Student: A proline in a loop of our target, the DUF3010 domain-containing protein, has side chains from an 83-residue minibinder gathered around it.

The target sequence is: MRTCGVEIKGSEALICVLAKENDVFDIRDVRQTRFVLPKNDDADTIRKFQFDFAKLMQDYQVDTIAIKERQQKGKFAGSPQGFKIEAALQLINDLRVVLLNPTAMKEQLKKNPLPIDFEDTGLKKFQETAFVTAYIELTHRTYNKV

The starting binder is: HLTKKEKISLHANRLVEGLKIAKEQGPKVAFGLKIKKKDFDKIIKNLEKEFEKKKDEIEAGKLTHEELDRIAVEVIKEVKKSN

Here is the predicted structure of the unmutated complex.
């Protein structure tokens, strides 16, 4: 199983890919960890963004994209560009795409705490939320399936 | 349909087997930690020893998947530190 965790921040998708084989997970070193939707976000630009993202998913054999959900209203609402990114990812063919509610994520992390301190992973700080998102979805699929 | 106890015991066994498989496929990352090929035998041996010490707790389902993963992480870190 390979899960791409996504944090959408401003106009970019920040990612971390986790793989799990025989109950051992690892962090995949991928060639691109940030995907920016340009300010000029006409249809061709969005199609290119989606294609580039989907190509990376295919190349690293990702079967699931897990996106940390953002609020649509209030002072903490996600940006319009970010919701365009979210939609573009949801429309990728032949991939399972899930939105993870932050409250549910906190509850799931209590049930399945991280077994490694983030500082020991070698990931860049901006990837932390994407890493946690991927971990939560991967562990939910593995351990909470009945 | 596996019981909770069966799932925990299976997880402990699969952690050991997963590291044995990773050993054969060359240098690997497990849990975000790089493992040199030469260190796998010691990691596997030490993890098996830790799980034998906790055999009763594992079979009773008193440990979680995360607690077993943490044991594996600590074994890996100890072997890496000694090198």
């Amino acid at each position: 199983m390979r899960t791409c965790g996504v944090e959408i921040k401003g106009s970019e998708a920040l990612i971390c890919v986790l793989a799990k084989e025989n109950d051992v997970f690892d962090i995949r070193d991928v060639r691109q960890t940030r995907f920016v939707l340009p300010k000029n976000d006409d249809a061709d630009t969005i199609r290119k963004f989606q294609f580039d993202f989907a190509k990376l998913m295919q190349d690293y054999q990702v079967d699931t994209i897990a996106i940390k959900e953002r609020q649509q209203k209030g002072k903490f609402a996600g940006s319009p560009q970010g919701f365009k990114i979210e939609a573009a990812l949801q429309l990728i063919n032949d991939l399972r795409v899930v939105l993870l509610n932050p409250t549910a994520m906190k509850e799931q992390l209590k049930k399945n705490p991280l077994p490694i301190d983030f500082e020991d992973t070698g990931l860049k700080k901006f990837q932390e939320t994407a890493f946690v998102t991927a971990y939560i979805e991967l562990t939910h699929r593995t351990y909470n399936k009945v | 349909h596996l019981t909770k106890k069966e799932k925990i015991s299976l997880h402990a066994n699969r952690l050991v087997e997963g590291l044995k498989i990773a050993k054969e496929q060359g240098p690997k990352v497990a849990f975000g930690l790089k493992i040199k090929k030469k260190d796998f035998d010691k990691i596997i041996k030490n993890l098996e020893k830790e799980f034998e010490k906790k055999k009763d707790e594992i079979e009773a389902g008193k440990l979680t998947h995360e607690e077993l993963d943490r044991i594996a992480v600590e074994v890996i870190k100890e072997v890496k530190k000694s090198n």

How do they meet?

Tutor: The structures here are computed, not measured, so every effect on binding is a prediction. That proline is target P115, and D69, R70 and V73 of the binder's third helix lie against it. H11 and R14 of the binder's first helix engage target D23, while binder loop residue F31 pairs its backbone with target F25.

Student: The first step changes the binder from H to Y at position 11 and L to F at position 15. Tell me plainly whether that helps or harms predicted binding.

Tutor: It harms it greatly. In the starting design, binder H11 hydrogen-bonds to target D23 and rests against target Y143, while binder L15 grazes target N22, D23 and V24. The variant has no reliable placement on the target. Larger rings may crowd this face of the helix, but this step cannot separate the two mutations.

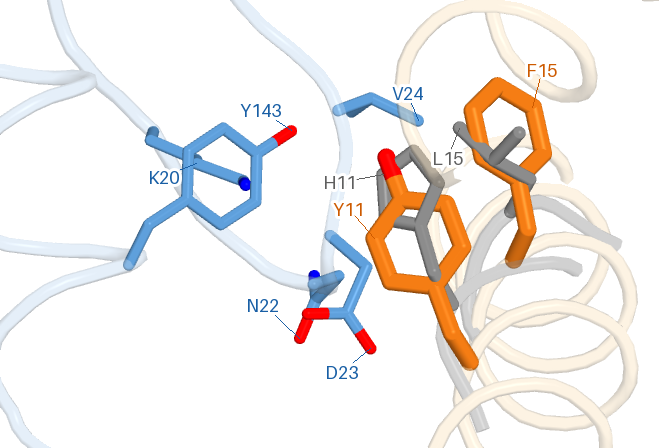
H to Y at position 11 and L to F at position 15, with old side chains gray, new ones orange, and target residues including D23, V24 and Y143 blue. Only one of the repeated predictions is pictured each time, with dashes for its possible hydrogen bonds; the text counts only contacts that most of the models share.

Student: In what direction, if any, would K to A at position 7 with D to E at position 69 move binding?

Tutor: Predicted binding stays about where it was, so neither is kept. Binder position 7 loses only a glancing contact with target V146. The longer E69 still lies against target P115 and adds a salt bridge to target K20 and a hydrogen bond to target Y143, yet the pair shows no net benefit.

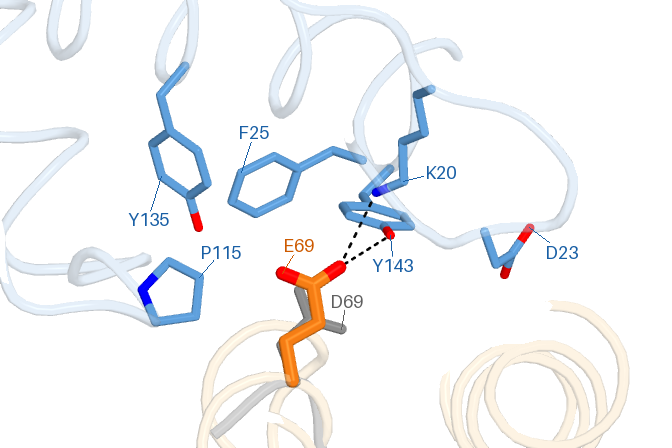
D to E at position 69, with target K20, P115 and Y143.

Student: What verdict would you give P to K at position 27?

Tutor: Neutral; modelled binding is essentially flat. This binder loop proline has no lasting target contact, whereas lysine forms a salt bridge with target E21. Elsewhere, binder L19 and T64 gain contacts and binder E66 leaves target P113. The starting design stays.

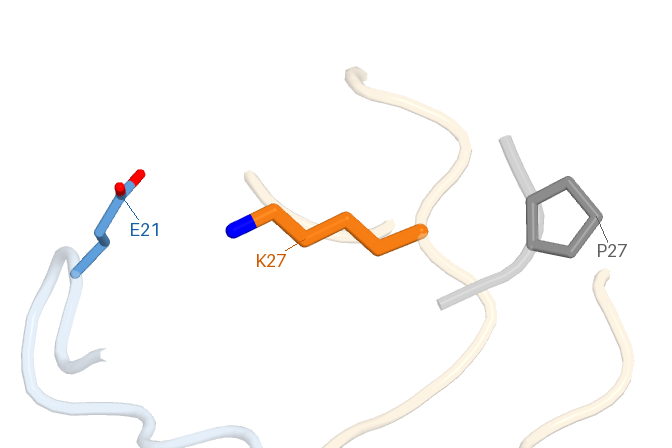
P to K at position 27, with target E21.

Student: Does V to K at position 29 help or harm?

Tutor: It helps predicted binding. The valine in this binder loop simply rests against target D26. Lysine keeps that contact, adds a salt bridge to it, and hydrogen-bonds to the backbone of target I27. A long, positive side chain probably suits this acidic strand better than a greasy one. This becomes the best design so far, and the next step builds on it.

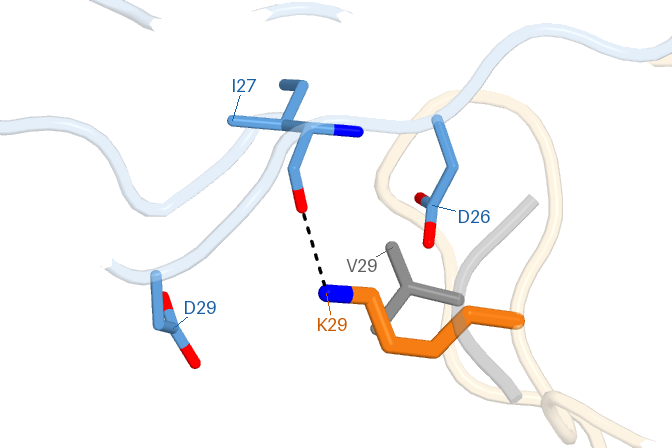
V to K at position 29, with target D26, I27 and D29.

Student: Which way would L to R at position 15 move binding?

Tutor: Sharply downward in the prediction. Binder L15 now sits against target V24, and with arginine no dependable bound arrangement emerges. A long, charged group is probably a poor fit beside that valine. Leucine stays.

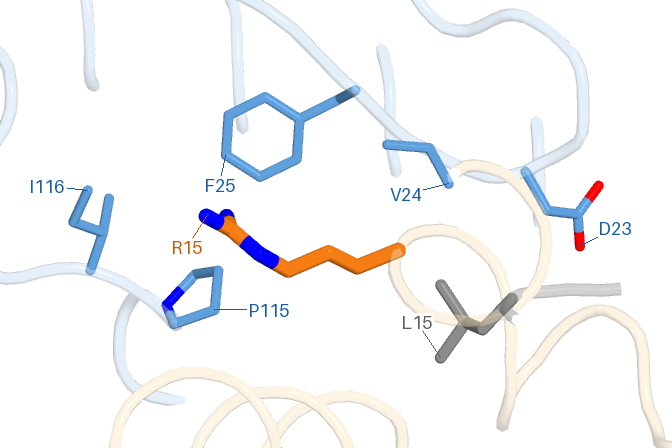
L to R at position 15, overlaid on the earlier design's pose, with target D23, V24 and F25.

Student: And your verdict on R to K at position 70?

Tutor: Unfavourable; computed binding falls a long way. Binder R70 hydrogen-bonds to the backbone of target L114 and P115 and forms a salt bridge with target D117. Lysine retains only the packing against P115. The charge is unchanged, so what seems to matter is arginine's reach and its broad, hydrogen-donating tip.

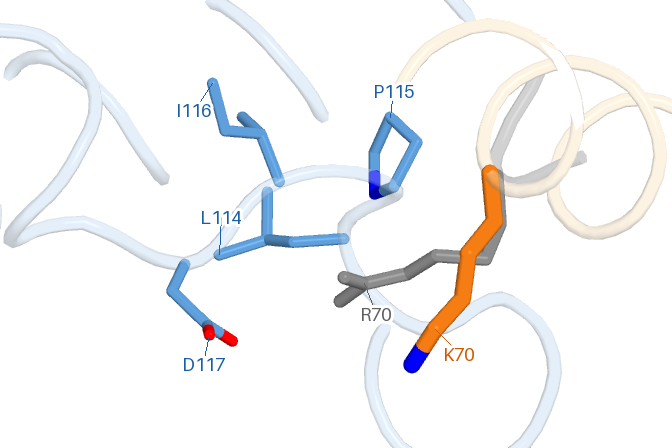
R to K at position 70, with target L114, P115 and D117.

Student: Tell me whether L to R at position 15 with I to R at position 21 helps or harms.

Tutor: It harms predicted binding severely. Binder L15 and I21 lie against target V24 and N22 respectively, and the variant cannot be placed with confidence. Arginine at 15 is already very damaging alone, so we learn little about position 21.

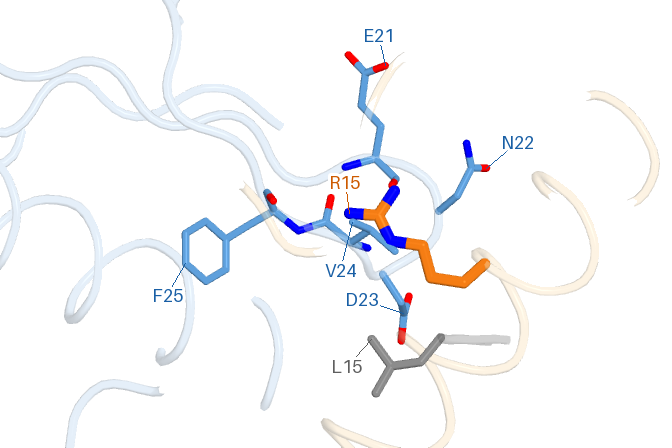
L to R at position 15, overlaid on the earlier design's pose, with target N22, D23 and V24.

Student: In what direction would H to I at position 65 move things?

Tutor: Downward, for modelled binding. Either side chain on the binder's third helix touches target Y143, but binder V73 loses its contact with target I116. Histidine's flat ring may seat the helix better than branched isoleucine does, and histidine is retained.

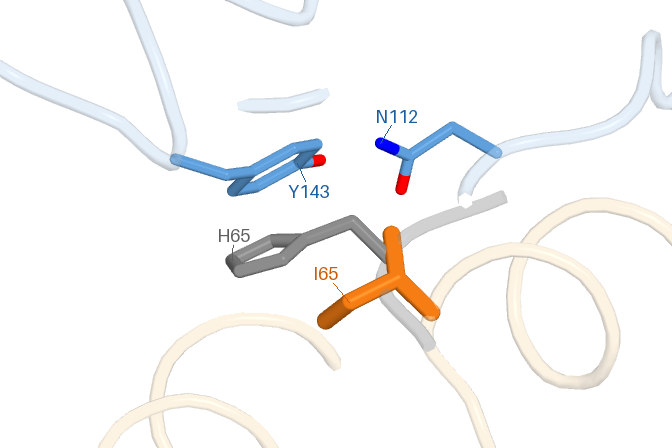
H to I at position 65, with target N112 and Y143.

Student: How would you judge E to G at position 66?

Tutor: Neutral; expected binding hardly moves, and glycine is not adopted. Binder E66 leans on target N112, whereas glycine hydrogen-bonds to it through the backbone. Binder D69 also gains a hydrogen bond to target Y143. The glutamate side chain appears dispensable.

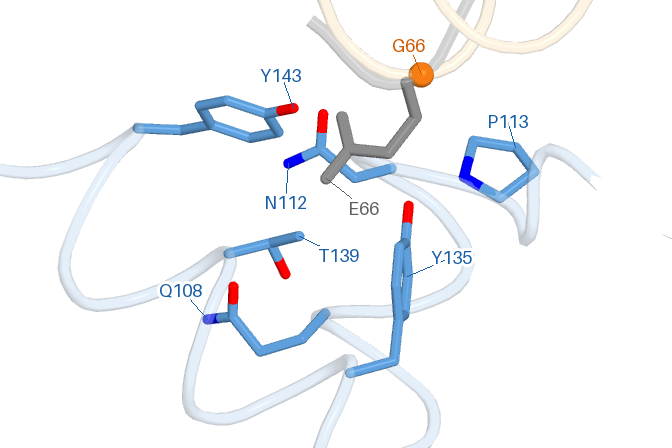
E to G at position 66, with target N112, Y135 and Y143.

Student: Would G to K at position 18 help or harm?

Tutor: It is predicted to harm. Binder G18, in the first helix, only brushes target N22 and V24. Lysine lies against V24 and forms a salt bridge with target D26, and binder H11 and R14 gain contacts too. However, binder F31 loses its backbone pairing with target F25, binder K29 its bond to target I27, and binder R14 its packing against target D23. Making room for lysine probably shifts the binder away from more valuable contacts.

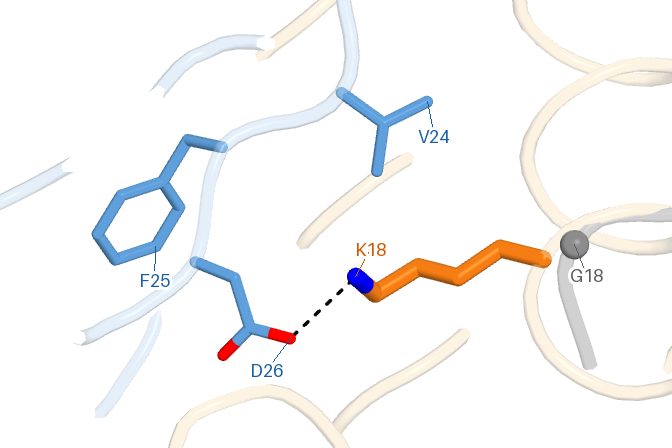
G to K at position 18, the old binder overlaid on the new pose, with target V24, F25 and D26.

Student: Where would H to L at position 11 with R to K at position 70 take binding?

Tutor: Far downward, by prediction, with no trustworthy bound structure. Leucine cannot make binder H11's side-chain hydrogen bond to target D23. But lysine at 70 causes a large drop by itself, so leucine's share is unknown.

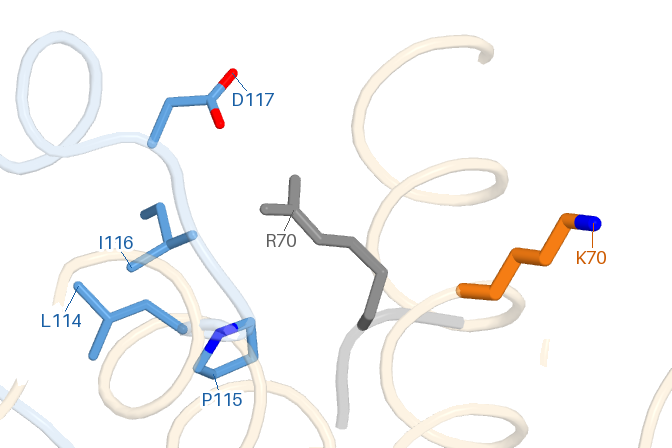
R to K at position 70, overlaid on the earlier design's pose, with target L114, P115 and D117.

Student: What is the verdict on T to N at position 64?

Tutor: Unfavourable; computed binding goes down. In this binder loop, threonine skims target N112 and asparagine skims target K111. Such faint contacts don't explain the decline.

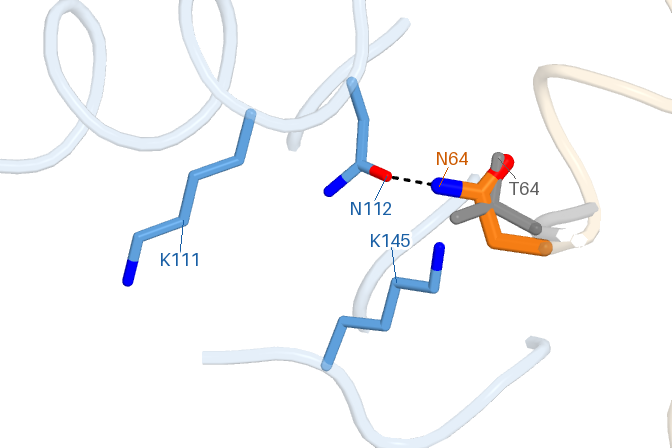
T to N at position 64, with target K111, N112 and K145.

Student: Does R to I at position 14 with H to M at position 65 help or harm?

Tutor: It harms modelled binding greatly. Binder R14 forms a salt bridge with target D23, and binder H65 sits against target Y143. The variant's placement is too uncertain to show new contacts. Losing the charge, the ring or both could be responsible.

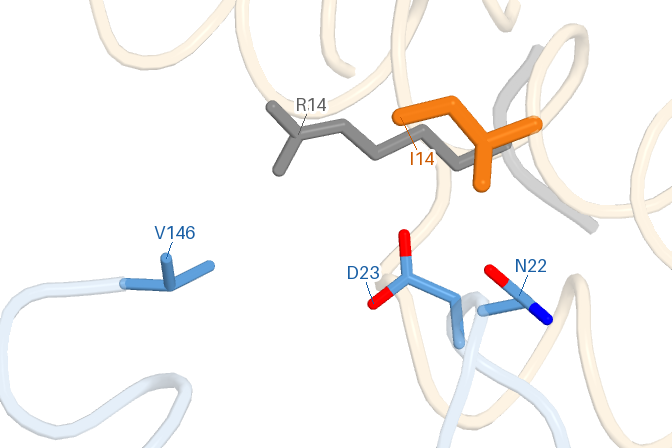
R to I at position 14, with target N22, D23 and V146.

Student: Which way, if any, would L to F at position 15 move binding on its own?

Tutor: Steeply downward in the model. Phenylalanine still meets target V24, but binder F31 loses its contact with that valine, and binder H11 its hydrogen bond to target D23. Since arginine also does poorly here, the likely limit is space, and being hydrophobic is not enough.

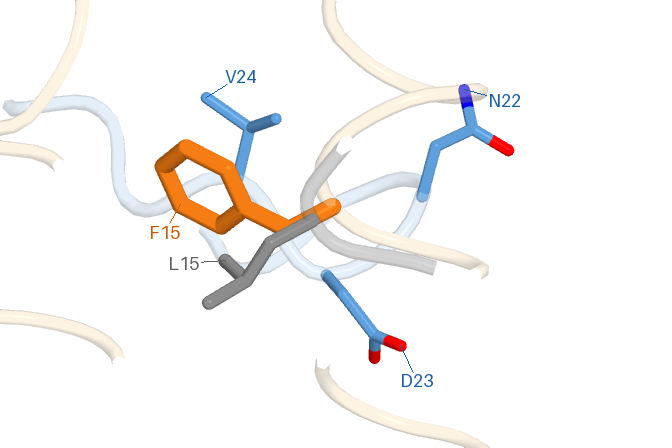
L to F at position 15, with target N22, D23 and V24.

Student: What verdict does D to F at position 69 get?

Tutor: Strongly unfavourable; predicted binding drops, and no convincing pose remains. Binder D69 lies against target P115. Glutamate is tolerated there in the earlier paired step, which suggests room for a slightly longer acid but not for a bulky nonpolar ring.

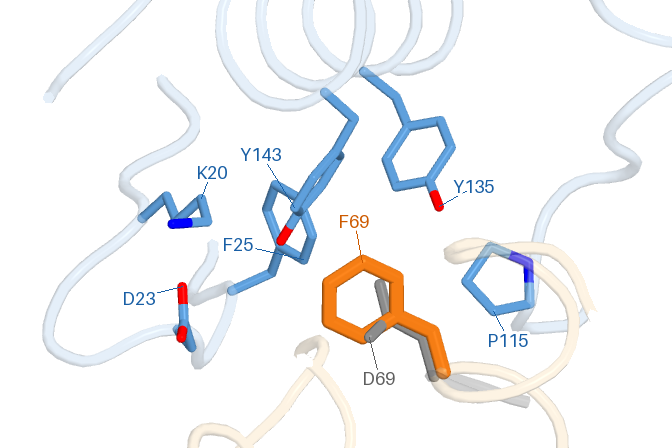
D to F at position 69, overlaid on the earlier design's pose, with target K20, P115 and Y143.

Student: Tell me plainly whether P to K at position 27 with E to R at position 59 helps or harms.

Tutor: It helps predicted binding, and both join K29 in the best design so far. Binder P27 only grazes target D26 and R28, whereas lysine forms a salt bridge with target E21. Binder L19 also gains contact with target V24. Position 59, in the binder's second helix, has no persistent target contact either way. Extra positive charge may suit this acidic site, but K27 alone is neutral in the starting design and R59 is never tried alone, so neither can take the credit.

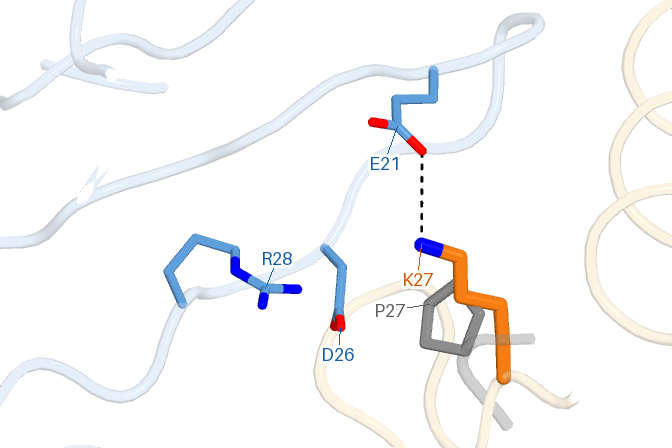
P to K at position 27, with target E21, D26 and R28.

Student: In what direction would E to S at position 66 move binding?

Tutor: Upward in the prediction, so serine is kept. Binder E66 rests against target N112 and Y135, while serine hydrogen-bonds to both. Binder K27 gains a salt bridge to target D26 and binder V73 meets target P115, although binder K29 and G32 give up contacts with D26. Because glycine here is neutral, the benefit probably comes from the small hydroxyl side chain more than from removing glutamate.

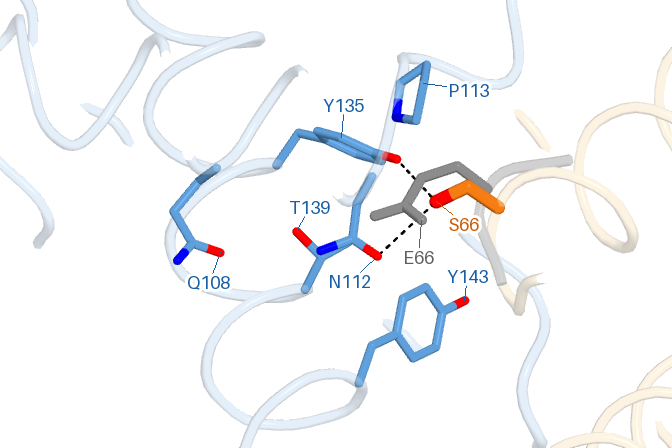
E to S at position 66, with target N112, P113 and Y135.

Student: Which design comes out best overall?

Tutor: The one carrying K27, K29, R59 and S66. It is predicted to bind far better than the start, with a confidently modelled interface.

Its sequence is: HLTKKEKISLHANRLVEGLKIAKEQGKKKAFGLKIKKKDFDKIIKNLEKEFEKKKDEIRAGKLTHSELDRIAVEVIKEVKKSN

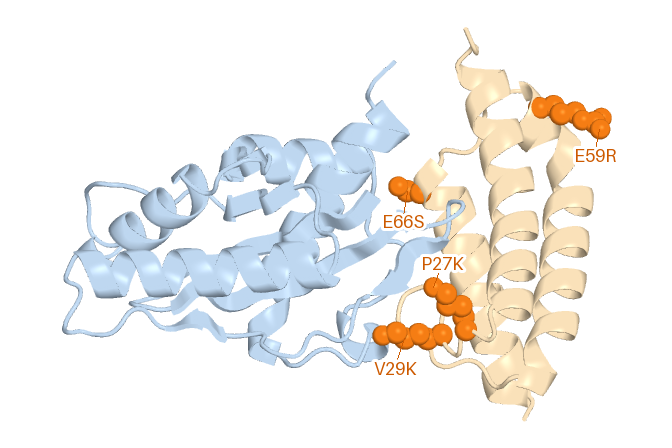
The whole final complex, with the target pale blue, the binder pale orange, and side chains that differ from the start as orange spheres.

Student: So what does this target want from a binder?

Tutor: Around target P115, the predictions favor arginine at binder position 70 to engage the loop backbone and target D117. Nearby, they favor an acid at binder position 69, histidine at 65 against target Y143, and serine at 66 bonding to target N112 and Y135.

Along the target's acidic stretch from E21 to D29, they favor lysine at binder position 29 and, less certainly, the pairing of binder K27 with R59. Binder H11 and R14 hold target D23, and binder F31 pairs with target F25, though no step tests these individually.

The predictions disfavor larger side chains in place of binder L15 or G18, a bulky ring at 69, asparagine at 64, and even lysine at 70. They also suggest that a new salt bridge is a poor trade when it costs existing backbone hydrogen bonds.